Side-chain changes in a minibinder for a Moraxella SMI1/KNR4 family protein

The starting design is a 64-residue minibinder that lays its arginine-rich first helix across the target, an SMI1/KNR4 family protein from Moraxella, and pairs a short strand with one of the target's own. All structures and binding outcomes here are computed, and none has been tested experimentally.

Target sequence: MTTYELFDPLKKIGIKWCLNKNLGSDFGSVSFYFDGVWYPKEPLDNYNLHTIFSNLKNSITEPYYSGGTTGQEFGEKEFDIELLNNLELPNLISIETTELTGIVSDDCSYGCLVVYIGFSGKTERIFYSFDLGATYKELRLARGTFENLIHQVPALK

Starting binder sequence: GRERRIERAKRLFRILMREVRRRMRRRGIDSEELLERAERIILERTLAYALGLAEFRFRPSEVF

Predicted structure:
Amino acid sequence: MTTYELFDPLKKIGIKWCLNKNLGSDFGSVSFYFDGVWYPKEPLDNYNLHTIFSNLKNSITEPYYSGGTTGQEFGEKEFDIELLNNLELPNLISIETTELTGIVSDDCSYGCLVVYIGFSGKTERIFYSFDLGATYKELRLARGTFENLIHQVPALK
Amino acid sequence: GRERRIERAKRLFRILMREVRRRMRRRGIDSEELLERAERIILERTLAYALGLAEFRFRPSEVF
């Protein structure tokens, strides 16, 4: 059993995964690291990692999720989910985590990760939730940090 | 409790419908039938979850 692990240079965000050869070469477990915390701590081992990694990579190249707006920034706006849900989507990038959230545990020990990214000049604002969007925390990193991490994730087959 | 599951079900519905629409746009699919089918499946499963009848399970790959 081989576990792979990647971090940004400052060890603020990361991803680790483990292949389960019994289910095929593309299947296994994955967890995400945000500011000292791995989520899920005990992931399921039957995720389609090819799909998850492809979706992560596509998420950072498809700004149209926020209503098709390109070239505009979220900036220093307040991250208020109820306000965001009631207006046109702001210039936030939604990171595709739905294969992970497609099986939701009642105590949110897995399946409850939600991530948005917005830009403010040279700053990348990462808003993350471990409780399916009920609460969020924010990381502020150098612009491009998340993209550089995801580019290191392999293409699985 | 029941109230917590109802709030999660609402968020799940929003998140998954947003993801379905995103995948349709990414793939150039403009199909009202596909969107309506996805909506029905997701609604049925989020309702079952909210009512405590089942754990929630849905992956967008089930529709595409």
């Amino acid at each position: 059993m081989t576990t792979y692990e990647l971090f940004d240079p400052l060890k603020k965000i990361g991803i680790k995964w483990c292949l389960n050869k019994n289910l095929g070469s593309d299947f296994g477990s994955v967890s995400f690291y945000f500011d000292g915390v791995w989520y899920p701590k005990e992931p399921l081992d039957n995720y389609n990692l090819h799909t998850i990694f492809s979706n992560l990579k596509n998420s950072i190249t498809e700004p149209y999720y926020s209503g098709g707006t390109t070239g505009q920034e979220f900036g220093e706006k307040e991250f208020d989910i109820e306000l965001l849900n009631n207006l046109e989507l702001p210039n936030l990038i939604s990171i595709e985590t739905t294969e992970l959230t497609g099986i939701v545990s009642d105590d949110c020990s897995y399946g409850c990760l939600v991530v948005y990214i917005g830009f403010s000049g040279k700053t990348e604002r990462i808003f993350y939730s471990f409780d399916l969007g009920a609460t969020y925390k924010e990381l502020r990193l150098a612009r491009g940090t998340f993209e550089n991490l995801i580019h290191q994730v392999p293409a699985l087959k | 409790g029941r109230e917590r599951r109802i709030e999660r079900a609402k968020r799940l519905f929003r998140i998954l419908m947003r993801e379905v629409r995103r995948r349709m746009r990414r793939r150039g699919i403009d199909s009202e039938e596909l969107l309506e089918r996805a909506e029905r499946i997701i609604l049925e499963r989020t309702l079952a979850y909210a009512l405590g009848l089942a754990e929630f399970r849905f992956r967008p790959s089930e529709v595409f």

The helix runs from target Asp106, past Leu132, to Glu62, while the strand forms backbone hydrogen bonds with target Gly102 and Val104. Each variant is built on the current lead, initially this design, and compared with it.

The first variant combines p.Leu16Val and p.Phe56Arg. Binder Leu16 touches target Thr98, and Phe56 lies against target Gly102 and Val104, pairing with the latter's backbone. The variant comes out far behind in the prediction. No reliable binding arrangement emerges; a charge may suit this nonpolar patch poorly, but either change could be responsible.

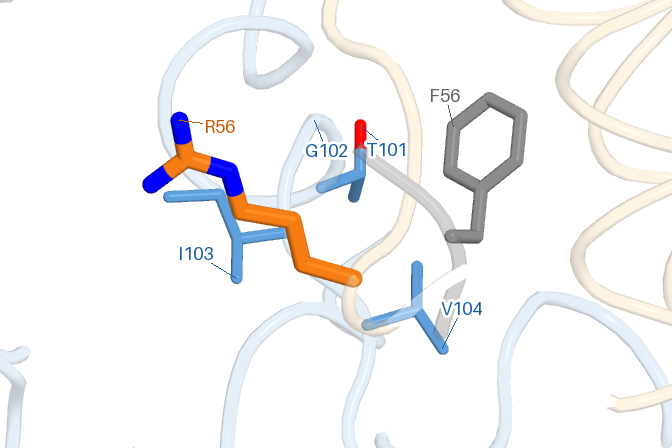
The p.Phe56Arg change beside target Gly102 and Val104, with the old side chain gray, the new one orange and target residues blue. Dashes in these pictures mark polar contacts in a single prediction; the text counts only contacts that most of the models share.

Next come p.Arg18Tyr and p.Glu19Arg. Binder Arg18 touches target Tyr65 and hydrogen-bonds to Tyr116, while Glu19 meets target Thr98 and the like-charged Glu96. The prediction puts this pair far ahead, making it the current lead. The binder repositions, with Tyr18 among target Leu84, Leu89, Pro90, Leu92, Ser94 and Tyr116, hydrogen-bonded to the Pro90 and Leu92 backbones. Arg19 meets target Glu96 and Leu100. Filling a largely nonpolar pocket and relieving repulsion may both contribute.

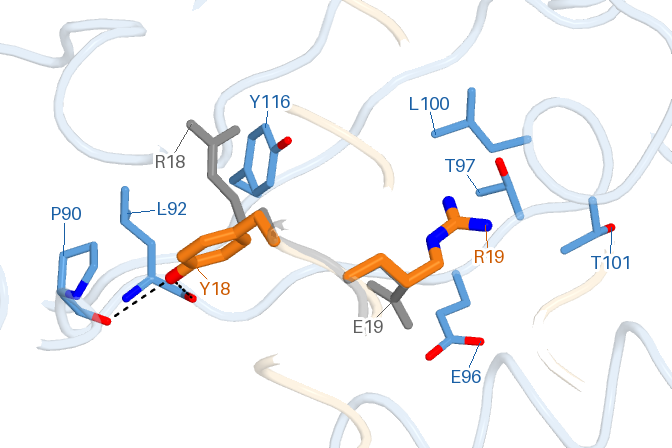
The p.Arg18Tyr and p.Glu19Arg changes near target Pro90, Leu92, Glu96 and Tyr116.

In the second helix, p.Thr46Ala replaces a residue with no consistent target contact. The predicted result is level, and the lead stays. Alanine also makes no lasting contact, which probably explains the tolerance.

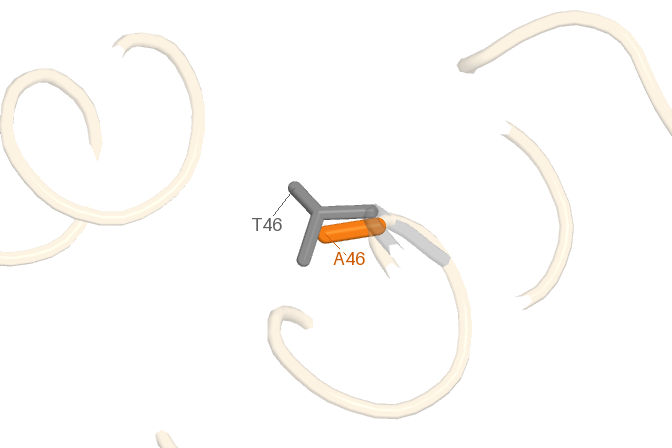
The p.Thr46Ala change, with no target residue close enough to show.

The changes p.Arg4Glu and p.Arg25Lys replace one arginine that grazes target Asp106 and another resting on target Leu89. This variant roughly ties in the prediction and is set aside. Glu4 lies clear of the target, while Lys25 keeps the Leu89 contact, presumably through its similar aliphatic stem.

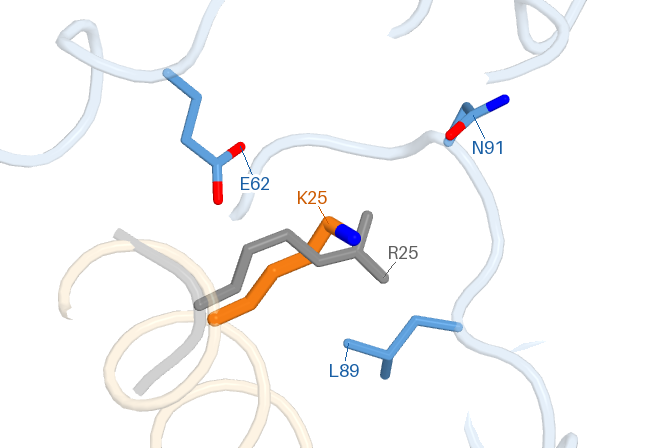
The p.Arg25Lys change beside target Leu89.

Another variant joins p.Arg11Tyr to p.Phe58Trp. Binder Arg11 hydrogen-bonds to the target's Leu132 backbone and touches Gly133 and Ala134; Phe58 skims target Leu100, Thr101 and Gly102. Predicted binding falls far behind. The model cannot place the binder with confidence, and either bulky ring might be hard to accommodate.

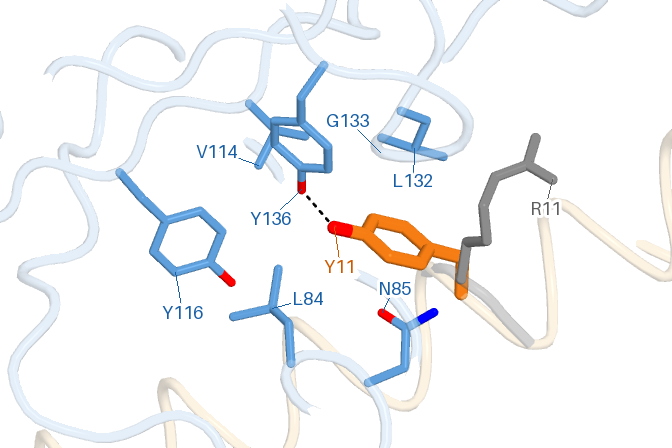
The p.Arg11Tyr change near target Leu132 and Gly133.

The p.Arg4Glu change returns with p.Leu16Met, at positions that only brush target Asp106 and Leu100, respectively. This combination comes out ahead in the prediction and becomes the current lead. Glu4 again makes no lasting contact, whereas Met16 settles against target Leu100. Methionine's longer, flexible chain is the likelier cause, although it is not tested alone.

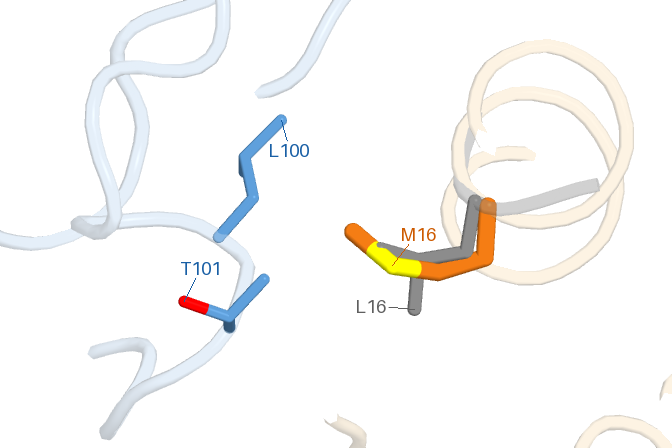
The p.Leu16Met change beside target Leu100 and Thr101.

With p.Ile15Tyr and p.Met16Val, the affected residues are an isoleucine against target Val114 and Leu132 and the methionine on target Leu100. The prediction leaves this variant far behind. The binder moves, Tyr15 keeps only the Val114 contact, and Val16 loses touch with the target. The ring may be too large, the valine too short, or both.

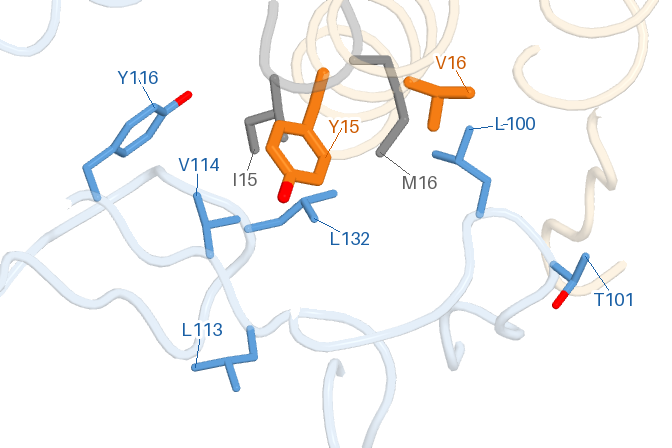
The p.Ile15Tyr and p.Met16Val changes near target Leu100, Val114 and Leu132.

The loop change p.Glu55Pro removes a glutamate in glancing contact with target Ile103. The prediction is essentially unchanged, so the lead stands. Proline makes no persistent contact, suggesting that little depends on this side chain.

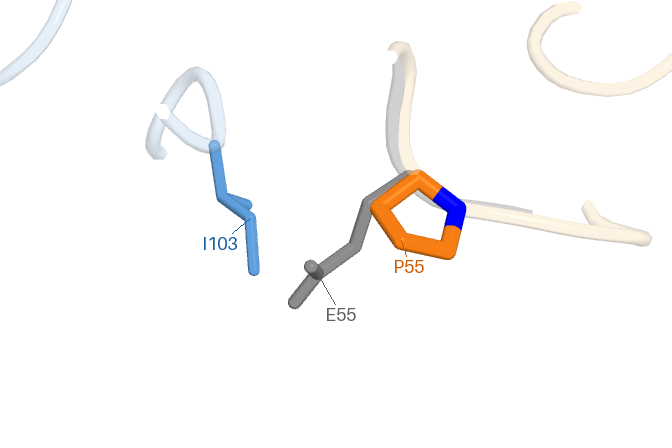
The p.Glu55Pro change near target Ile103.

In p.Arg26Trp, the original arginine forms salt bridges with target Glu62 and Glu96, touches Asn58 and Ser59, and hydrogen-bonds to the Asn58 backbone. Tryptophan comes out behind in the prediction. It lies against target Thr61, Glu62 and Pro63, but this apparently cannot replace charge pairing on an acidic surface.

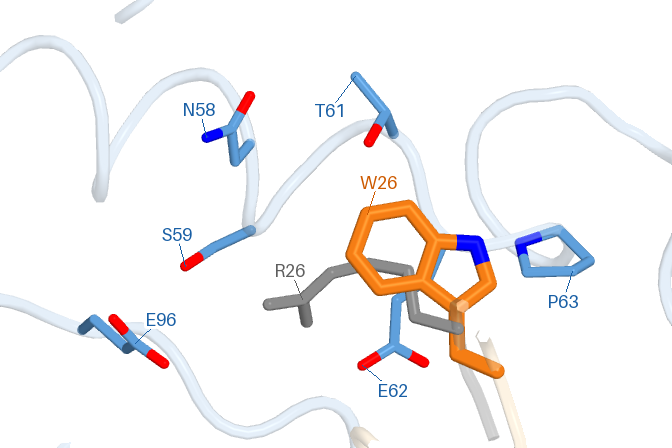
The p.Arg26Trp change among target Asn58, Glu62, Pro63 and Glu96.

One turn away, p.Arg22Lys alters a residue that pairs with target Glu62, touches Ser94 and hydrogen-bonds to the Pro90 and Leu92 backbones. In the prediction, the variant falls behind. Lysine keeps the salt bridge and the Leu92 bond but loses the other two contacts, suggesting that arginine's branched hydrogen-bonding head matters beyond its charge.

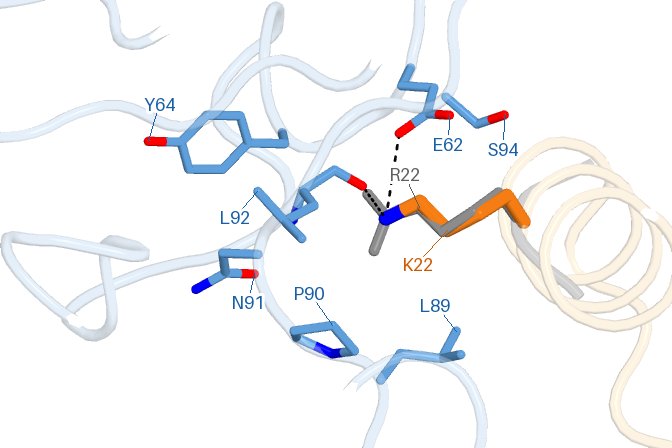
The p.Arg22Lys change near target Glu62, Pro90, Leu92 and Ser94.

The pair p.Tyr18Arg and p.Arg19Glu restores two starting residues, replacing the tyrosine in the target's Leu84–Tyr116 pocket and the arginine against target Glu96. The predicted outcome is far behind the current lead. The binder shifts, Arg18 contacts only target Ser94 and Tyr116, and Glu19 again faces Glu96. Lost packing and renewed repulsion probably share the cost.

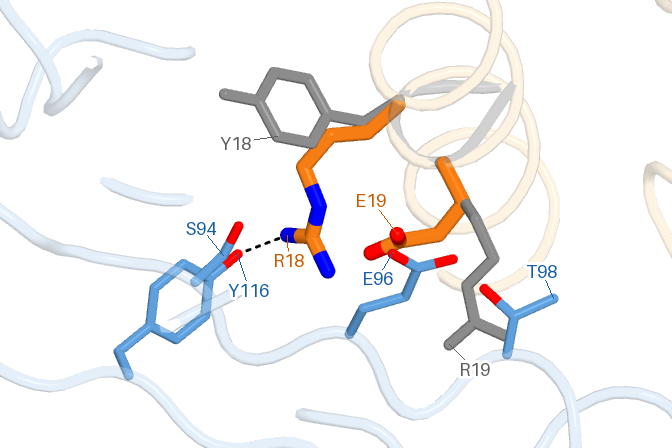
The p.Tyr18Arg and p.Arg19Glu changes near target Ser94, Glu96 and Tyr116.

Just beyond the binder's strand, p.Pro60Phe replaces a proline that lightly touches target Thr101. It comes out ahead in the prediction and is carried forward as the current lead. Phe60 makes a backbone hydrogen bond to target Thr101, and binder Leu12 and Met16 gain contacts with target Val104 and Gly102. Because proline lacks a backbone NH, the benefit may lie in the main chain more than in the ring.

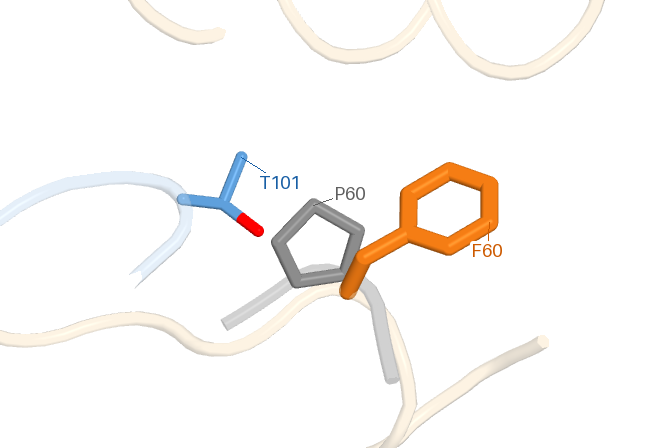
The p.Pro60Phe change beside target Thr101.

The single change p.Arg19Gln removes an arginine that now lies against target Glu96 and Thr101 and hydrogen-bonds to the Thr101 backbone. The prediction places it far behind. Glutamine only skims target Ser94, Glu96 and Thr98, and binder Phe58 loses its backbone pairing with target Thr101. Arginine's reach and charge may therefore also steady the neighboring strand.

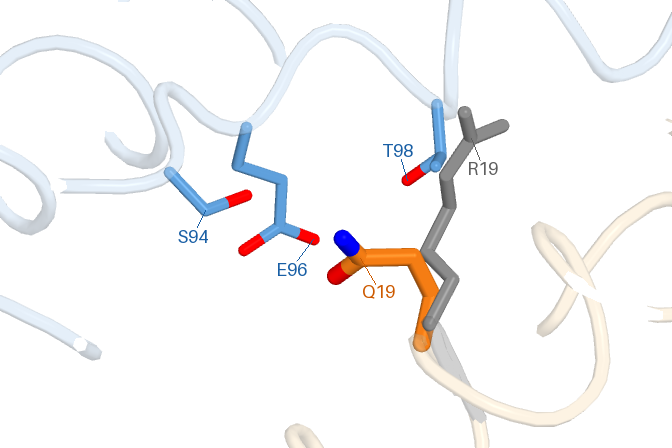
The p.Arg19Gln change near target Ser94, Glu96 and Thr98.

A further variant carries p.Arg21Ala and p.Arg57Glu. Binder Arg21 hydrogen-bonds to the backbones of target Asn86 and Leu87 and touches Leu89, while Arg57 rests on target Leu100. Together they come out behind in the prediction. Both replacements make only marginal contacts. Losing the hydrogen bonds is a plausible cause, as is adding negative charge against an acidic target.

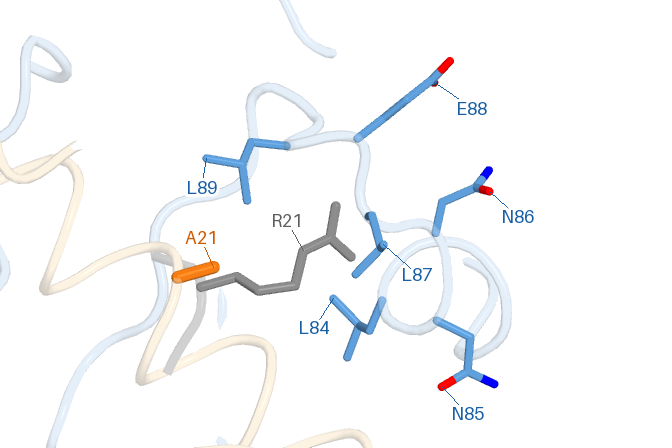
The p.Arg21Ala change beside target Asn86, Leu87 and Leu89.

With p.Arg19Leu, a nonpolar residue replaces the arginine that contacts target Glu96 and Thr101. This variant ends up far behind in the prediction. Leucine merely grazes target Ser94, the binder is displaced, and its Ile15, Met16 and Tyr18 each lose a contact. Since glutamine also fares poorly, simply avoiding negative charge here seems insufficient.

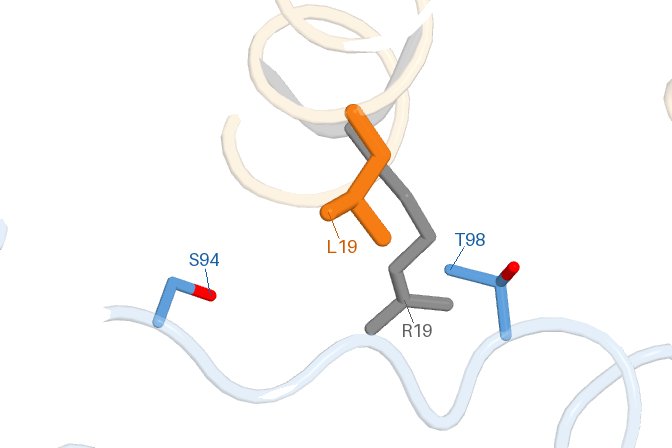
The p.Arg19Leu change near target Ser94 and Thr98.

The changes p.Arg14Pro and p.Tyr18Arg replace an arginine paired with target Glu82 and the pocket tyrosine. The prediction puts them behind the current lead. Pro14 loses the salt bridge and may distort the helix. Arg18 hydrogen-bonds to target Tyr116 and the Leu84 backbone and touches Leu89, but covers less of the pocket. The two effects cannot be separated.

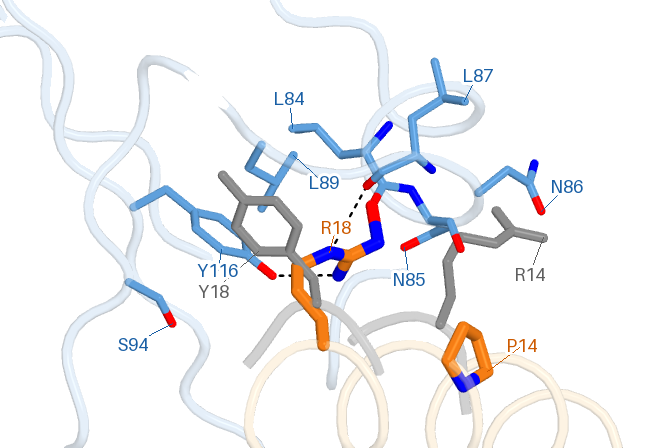
The p.Arg14Pro and p.Tyr18Arg changes near target Leu84, Asn85, Leu89 and Tyr116.

The best design overall carries p.Arg4Glu, p.Leu16Met, p.Arg18Tyr, p.Glu19Arg and p.Pro60Phe. It comes out far ahead of the start in the prediction, with a confidently modeled interface.

Final binder sequence: GREERIERAKRLFRIMMYRVRRRMRRRGIDSEELLERAERIILERTLAYALGLAEFRFRFSEVF

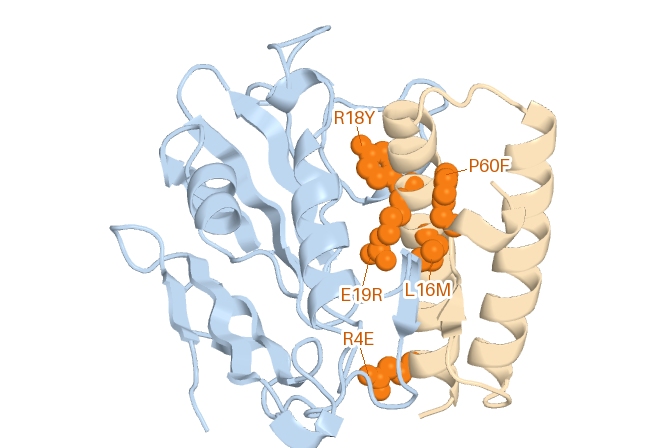
The final complex, with the target pale blue, the binder pale orange and side chains that differ from the start as orange spheres.

Against this target, the predictions favor a helix with nonpolar anchors flanked by arginines. Single changes support arginine at binder position 19, reaching target Glu96 and Thr101, and at 22 and 26, pairing with target Glu62. Evidence from paired changes favors Tyr18 in the pocket of target Leu84, Leu89, Pro90 and Tyr116, Ile15 against target Val114 and Leu132, and Met16 near target Thr101. Binder Arg11, Arg14 and Arg21 add polar contacts that appear worth keeping.

The predictions also favor retaining Phe56 and Phe58 in the paired strand, followed by a residue at 60 able to donate a backbone hydrogen bond. Binder positions 4, 25, 46 and 55 tolerate the substitutions tried. The choices to avoid are acidic or shorter neutral residues at 19, lysine at 22 and tryptophan at 26, and, less certainly, valine at 16, proline at 14, arginine at 18 or 56, and bulkier rings at 11, 15 or 58.